A nanobody against a RelE/ParE family toxin

A leucine projected from a loop of the target, a type II toxin-antitoxin system RelE/ParE family toxin, and met side chains from all three CDRs of the starting nanobody. All binding outcomes reported here are predictions drawn from modelled complexes, and neither they nor the structures were measured.

Target sequence: MRIVFSRPAKRDLDDLRVHLGSISPRGLANVAAALERRILNLGDEPMSGRATPHPLVREVVEPRYGFVIPYTIRDEALYILRIYSTRRQPLDYDEIELP

Starting binder sequence: QVQLVETGGGLVQAGGSLRLSCAASGNILSKNPMGWFRQAPGKQRELVAAIFDPTRIEYADSVKGRFTISRDNTKGSVYLQMNSLKPEDTAVYYCAALLIDEDGNVKFYWGRGTQVTVSS

Predicted complex (target, then binder):
């Protein structure tokens, strides 16, 4: 399935790259690879994620580095909505669409 | 802007049926994800059913086999057929939709809700 990153998800990735890349370039490479693998596997089984409090948002966990990846499916594409660290404040699914 | 209006709620005896409708105003396309969630007093919001695209439908385990979601492809409207209703189905039922704006941002909308009350 085609994979699309929302604008907030692209921002999440960019923030991760800037922050972690200055501290540990090798750590960034490892995190990026883990995230990519999880998202590609999800693209092969788009309904494999779990439900969230939002009826149109599902999520998967990248467990090695502690990320939650909320997503949806539209027009035969997997839309990645955020790439969120589990150590941050819990995601408010009502506010994903409202900055 | 998109507005969603739910209709078809009401009072029904256990074992009965209701059909909810969600009328949309604005630019909702048949390929957009749409669905239903519900909230009973003192409880958290719960997914009921969602259509992500024509072939990808999800139901909450508590309603599988009793509820059927469908879509009017010409209007992008959705319906929820609720059969074999139980008192635990009592809740306000909300329609939800996901749209992608011209900048690629994902926007979520929901309606004001319609009350469903199932008496024993």

Residues are numbered sequentially along each chain, not by an antibody scheme. The leucine was the target's Leu56, which touched the binder's Pro33, Phe52 and Leu98. Each round mutated the running best, initially the starting design.

Round 1. Consider binder Arg56 to Met, in CDR2: predicted affinity was neither raised nor lowered, and the starting design was kept. Arginine had lain against the target's Met47 and Ile73 and formed a salt bridge with its Glu76. Methionine gave up the bridge but also reached target Met1 and Pro46, so added nonpolar contact may have offset the loss.

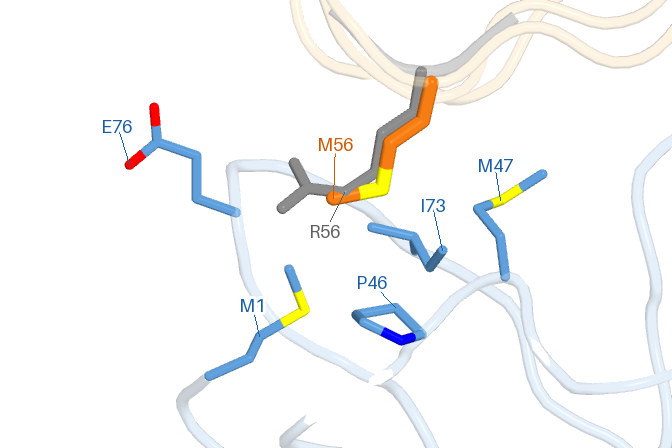
Binder Arg56 to Met near target Met1, Pro46, Met47, Ile73 and Glu76, with the old side chain gray, the new one orange and target residues blue. Here and below, any dashes link polar atoms that lie close in one sampled model; only those that persist from model to model count as bonds in the text.

Round 2. Following binder Phe108 to Val, in CDR3, the complex showed greatly improved predicted binding, and this variant became the running best. The ring had touched the target's His54, Val57, Ile96 and Glu97, whereas valine rested on its Pro55. Elsewhere, binder Asn32 gained a hydrogen bond to target Arg74, binder Asp53 no longer lay near the like charge of target Glu76, and binder Arg45 lost its salt bridge to target Asp94. The smaller side chain may have let the whole nanobody settle more favorably.

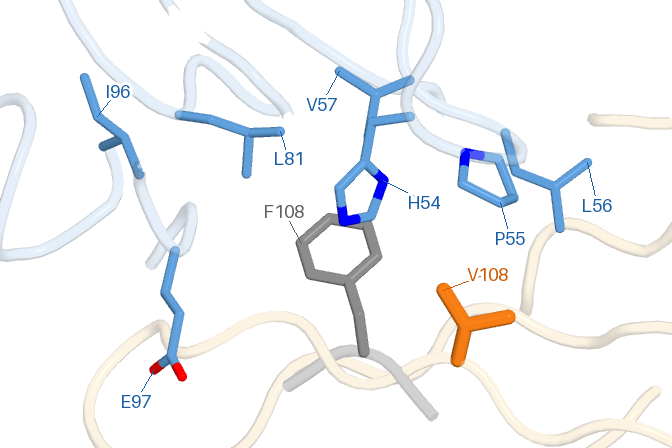
Binder Phe108 to Val near target His54, Pro55, Val57, Ile96 and Glu97.

Round 3. In this binder, Arg56 to Asn boosted predicted binding and was carried forward. The arginine, by now without its salt bridge, had touched the target's Met1, Pro46, Met47 and Ile73, and asparagine kept all but Met1. A compact, neutral residue plausibly suited this nonpolar patch better than an unpaired charge.

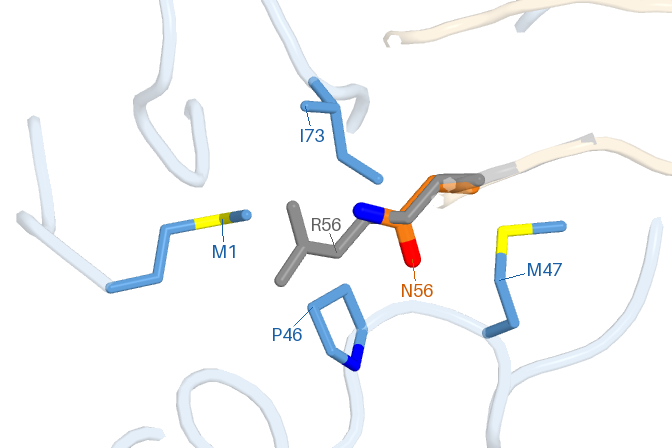
Binder Arg56 to Asn beside target Met1, Pro46, Met47 and Ile73.

Round 4. Consider binder Gly35 to Asp, in CDR1: relative to the running best, predicted affinity was sharply lowered, and the mutation was dropped. Glycine had only grazed the target's Leu56, and the variant could not be placed reliably on the target. A carboxylate there would probably be crowded and shielded from water.

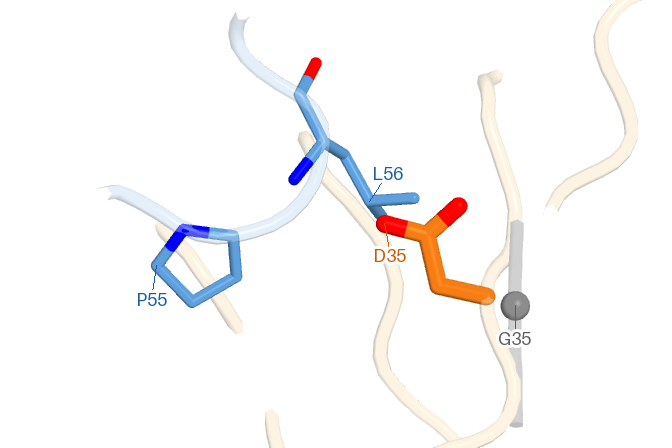
Binder Gly35 to Asp, overlaid on the earlier pose, near target Pro55 and Leu56.

Round 5. Following binder Asp53 to Glu, in CDR2, the complex showed impaired predicted binding, so aspartate stayed. It had made only marginal contact with the target's Met1 and Ile73. Glutamate leaned on Ile73 and hydrogen-bonded to the backbone of target Glu76, but binder Lys31 and Asn56 lost close contact with target Asp75 and Pro46, respectively. The extra length may have disturbed these neighbors.

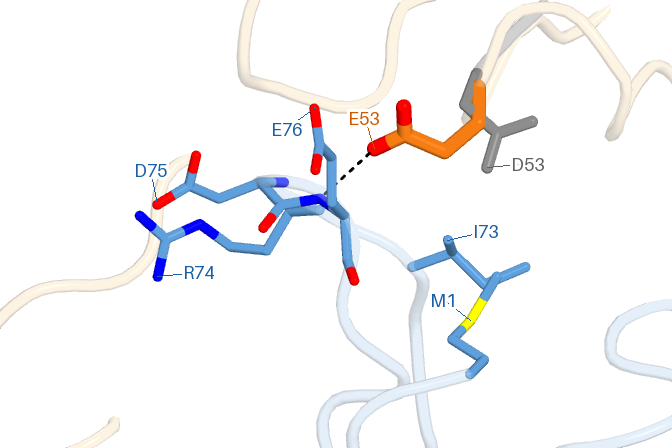
Binder Asp53 to Glu near target Met1, Ile73, Asp75 and Glu76.

Round 6. In this binder, Lys31 to Gln, in CDR1, reduced predicted binding and was not kept. Lysine had lain along the target's Asp75, forming both a salt bridge and a backbone hydrogen bond with it. Glutamine preserved only the backbone bond, which suggested that a long, positively charged side chain mattered here.

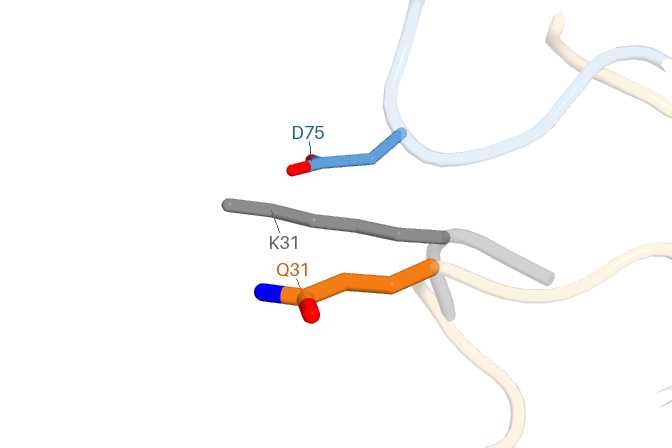
Binder Lys31 to Gln beside target Asp75.

Round 7. Consider binder Pro33 to Val in CDR1 together with Gly104 to Pro in CDR3: predicted affinity fell steeply, and both were discarded. Pro33 had rested on the target's Leu56, while Gly104 had skimmed its Ser6 and Pro8. No dependable complex emerged. Either mutation could have altered a loop's conformation, and their effects could not be separated.

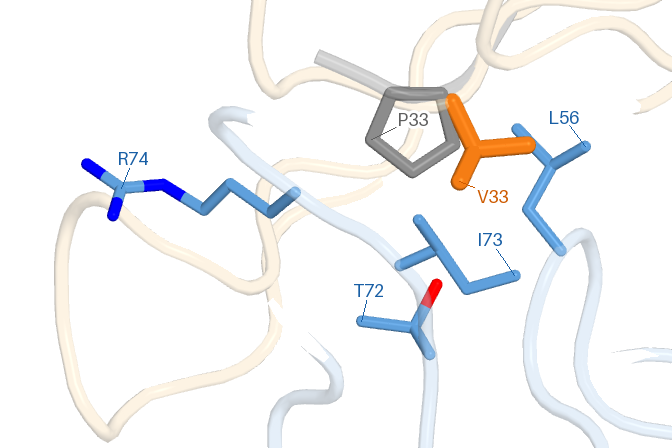
Binder Pro33 to Val, overlaid on the earlier pose, near target Leu56, Thr72, Ile73 and Arg74.

Round 8. Following binder Ala50 to Asp, in CDR2, predicted binding was severely impaired, and the running best stood. Alanine had sat at the edge of contact with the target's Leu56, and the variant's placement was uncertain. As in round 4, the likely cost was burying a charge beside a leucine.

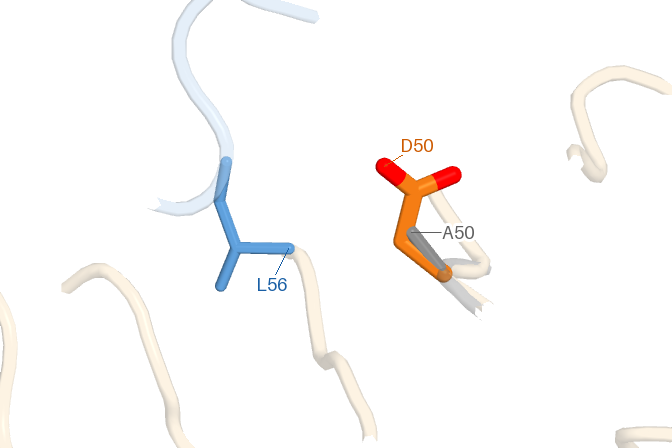
Binder Ala50 to Asp, overlaid on the earlier pose, beside target Leu56.

Round 9. In this binder, Pro33 to Val combined with Ala96 to Met, in CDR3, greatly reduced predicted binding, and neither was adopted. Pro33 had pressed against the target's Leu56 and Ala96 had just reached it, but the variant found no convincing fit. Sharing Pro33 to Val with round 7 made that mutation suspect, although methionine could itself have crowded the leucine.

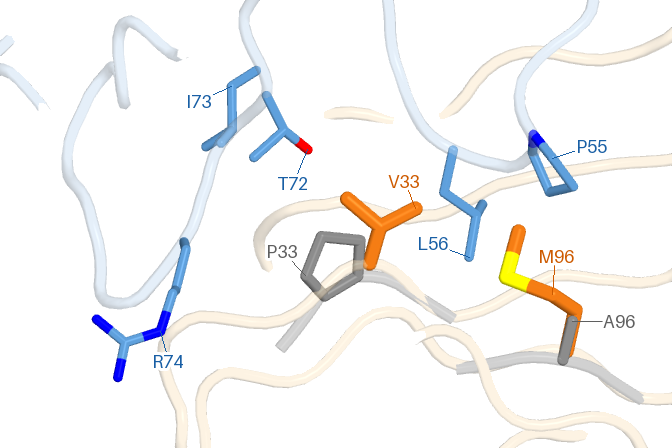
Binder Pro33 to Val and Ala96 to Met, overlaid on the earlier pose, near target Pro55, Leu56 and Arg74.

Round 10. Consider binder Gly35 to Ser with Glu58 to Arg, in CDR2: predicted affinity was much lower, and the pair was set aside. The variant had no reliable binding geometry. The binder's Glu58 had formed a salt bridge with the target's Arg58, so the reversal would have set like charges together. Serine may also have intruded on target Leu56.

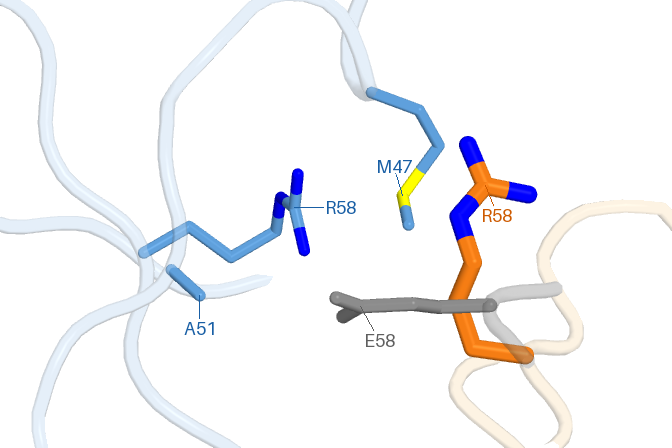
Binder Glu58 to Arg near target Met47, Ala51 and Arg58.

Round 11. Following binder Ile100 to Tyr, in CDR3, predicted binding was strongly impaired, so isoleucine remained. It had nestled against Arg74 and Tyr79 on the target's strands. With tyrosine the complex could not be modelled with confidence, perhaps because a rigid ring was too large for that space.

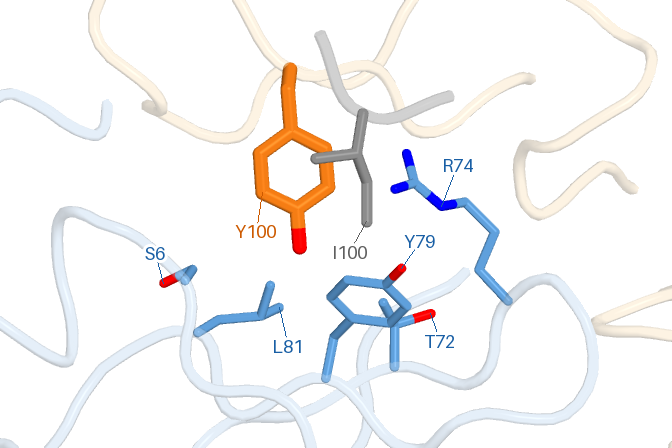
Binder Ile100 to Tyr near target Thr72, Arg74, Tyr79 and Leu81.

Round 12. In this binder, Asn56 to Asp reduced predicted binding by a wide margin and was not retained. Aspartate still touched the target's Met47 and Ile73 but lost its Pro46. Binder Phe52 also parted from target Arg58, and binder Asp53 came close to the like-charged target Asp75. Since asparagine and aspartate are similar in size, the negative charge was the probable cause.

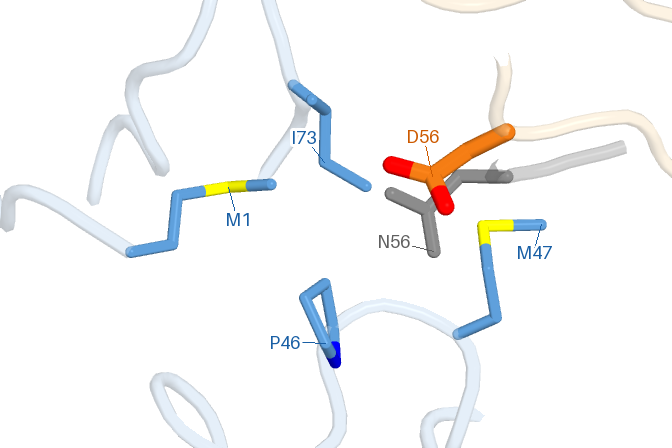
Binder Asn56 to Asp beside target Pro46, Met47 and Ile73.

Round 13. Consider binder Leu98 to Tyr, in CDR3: predicted affinity dropped far below that of the running best, which was kept. The binder's leucine had made a nonpolar contact with the target's Leu56. The variant lacked a trustworthy pose, as might be expected if the ring overfilled a snug site.

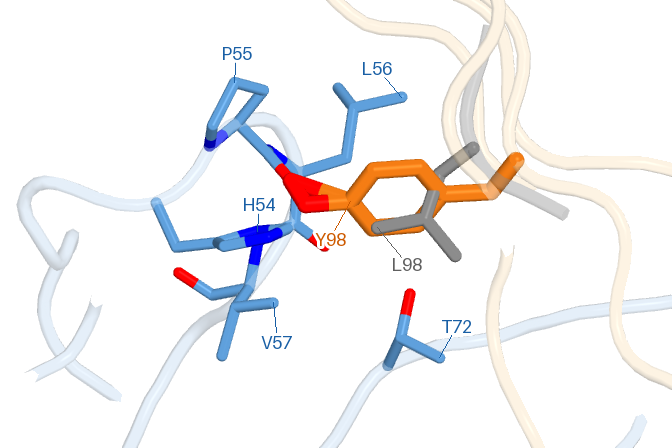
Binder Leu98 to Tyr, near target His54, Leu56, Val57 and Thr72.

Round 14. Following binder Met34 to Val, in CDR1, and Gly104 to Asp, the complex showed improved predicted binding, and both entered the running best. Position 34 stayed at the fringe of the target's Leu56. Where glycine had scarcely met the target, aspartate lay against its Ser6, Arg7 and Pro8 at the start of a helix. It formed a salt bridge with Arg7 and hydrogen bonds to that residue's backbone and to target Tyr79. Such a site suits a carboxylate, but neither mutation was tested alone.

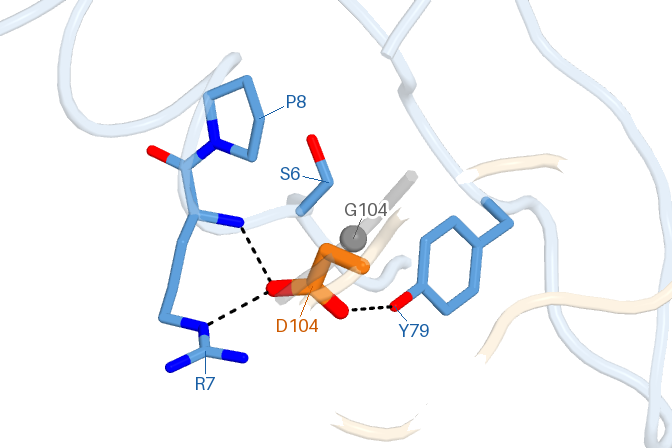
Binder Gly104 to Asp beside target Ser6, Arg7, Pro8 and Tyr79.

Round 15. In this binder, Glu58 to Trp with Ala97 to Phe, in CDR3, greatly reduced predicted binding, and both were left behind. Tryptophan exchanged the salt bridge to the target's Arg58 for contact with its Met47. Position 97 remained peripheral to target Leu56. The lost bridge offered one explanation, though phenylalanine might also have strained the nanobody.

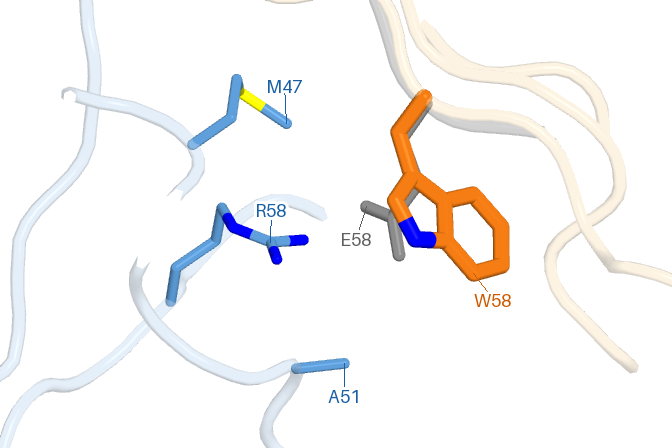
Binder Glu58 to Trp near target Met47, Ala51 and Arg58.

Round 16. Consider binder Leu98 to Trp: predicted affinity was lowered drastically, and leucine was again retained. In place of the close contact with the target's Leu56, modelling gave no well-defined complex. Together with round 13, this suggested too little room for a large aromatic side chain.

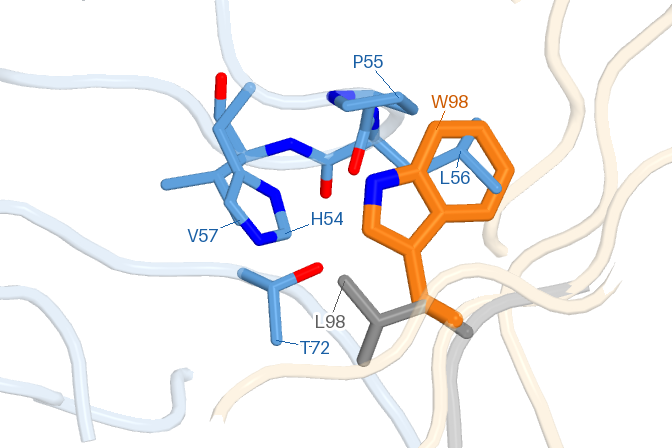
Binder Leu98 to Trp, overlaid on the earlier pose, near target His54, Leu56, Val57 and Thr72.

Round 17. Following binder Pro33 to Phe and Val106 to Ile, in CDR3, predicted binding was heavily impaired, and the running best was unchanged. Pro33 had touched the target's Leu56 and Arg74. Val106 had touched its Leu81 and Pro99, with a backbone hydrogen bond to the latter. The variant could not be positioned with confidence. Losing proline seemed the likelier cause, given rounds 7 and 9, but was never isolated.

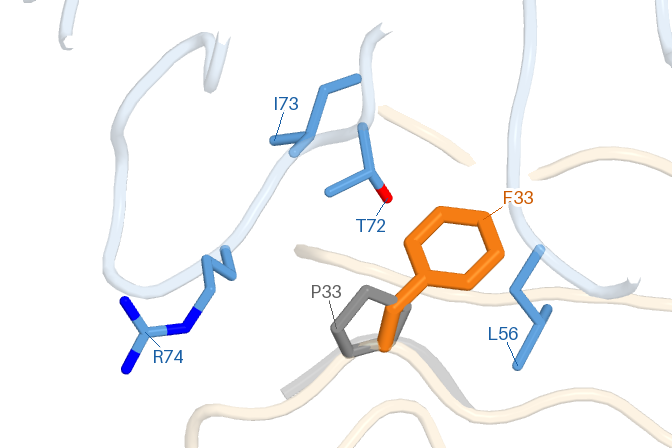
Binder Pro33 to Phe, overlaid on the earlier pose, near target Leu56, Thr72, Ile73 and Arg74.

Round 18. In this binder, Lys31 to Arg with Ile100 to Leu did not appreciably alter predicted binding, and the pair was not taken up. Arginine reproduced lysine's interactions with the target's Asp75, and leucine kept the contacts with its Arg74 and Tyr79, although binder Asp104 lost its salt bridge to target Arg7. Preserving charge and aliphatic character apparently sufficed.

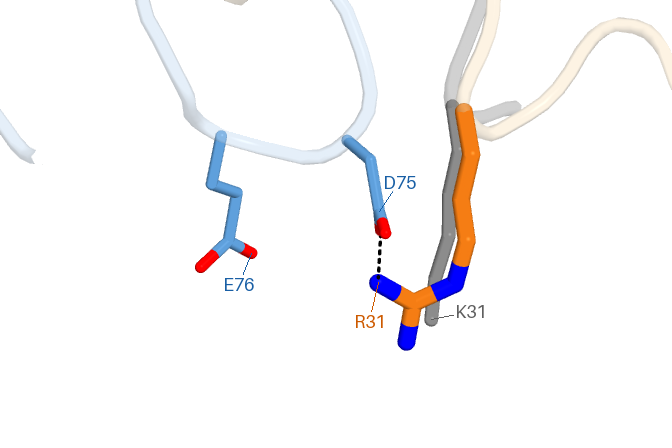
Binder Lys31 to Arg near target Asp75 and Glu76.

The best design overall was that of round 14, carrying Met34 to Val, Arg56 to Asn, Gly104 to Asp and Phe108 to Val. It had a confidently modelled interface and was predicted to bind far better than the starting design.

Final binder sequence: QVQLVETGGGLVQAGGSLRLSCAASGNILSKNPVGWFRQAPGKQRELVAAIFDPTNIEYADSVKGRFTISRDNTKGSVYLQMNSLKPEDTAVYYCAALLIDEDDNVKVYWGRGTQVTVSS

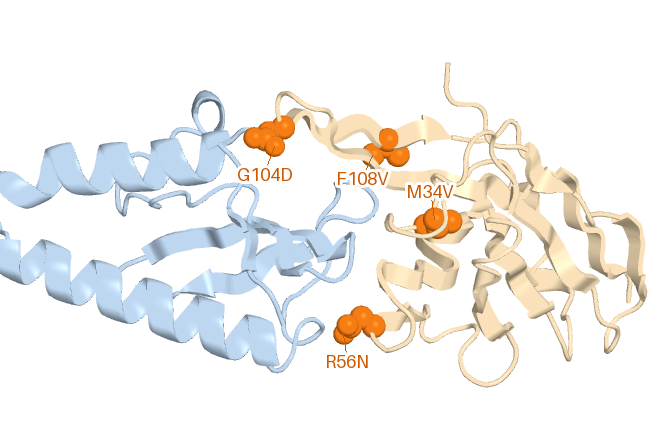
The whole final complex, with the target pale blue, the binder pale orange and side chains that differ from the start shown as orange spheres.

The predictions favored a close, nonpolar enclosure for the target's Leu56, made by binder Pro33, Phe52 and Leu98, with small residues at binder positions 35, 50 and 96. Nearby, they preferred valine to phenylalanine at binder position 108, against target Pro55, and compact, neutral Asn56 against target Pro46, Met47 and Ile73. Binder position 100 suited an aliphatic side chain against target Arg74 and Tyr79.

Around this core, the predictions favored complementary charges: lysine or arginine at binder position 31 for target Asp75, glutamate at 58 for target Arg58, and aspartate at 104 for target Arg7, although the evidence for the last two came from paired mutations. They disfavored acidic residues at binder positions 35, 50 and 56, large aromatic rings at 98 and 100, lengthening Asp53, and every combination that replaced Pro33.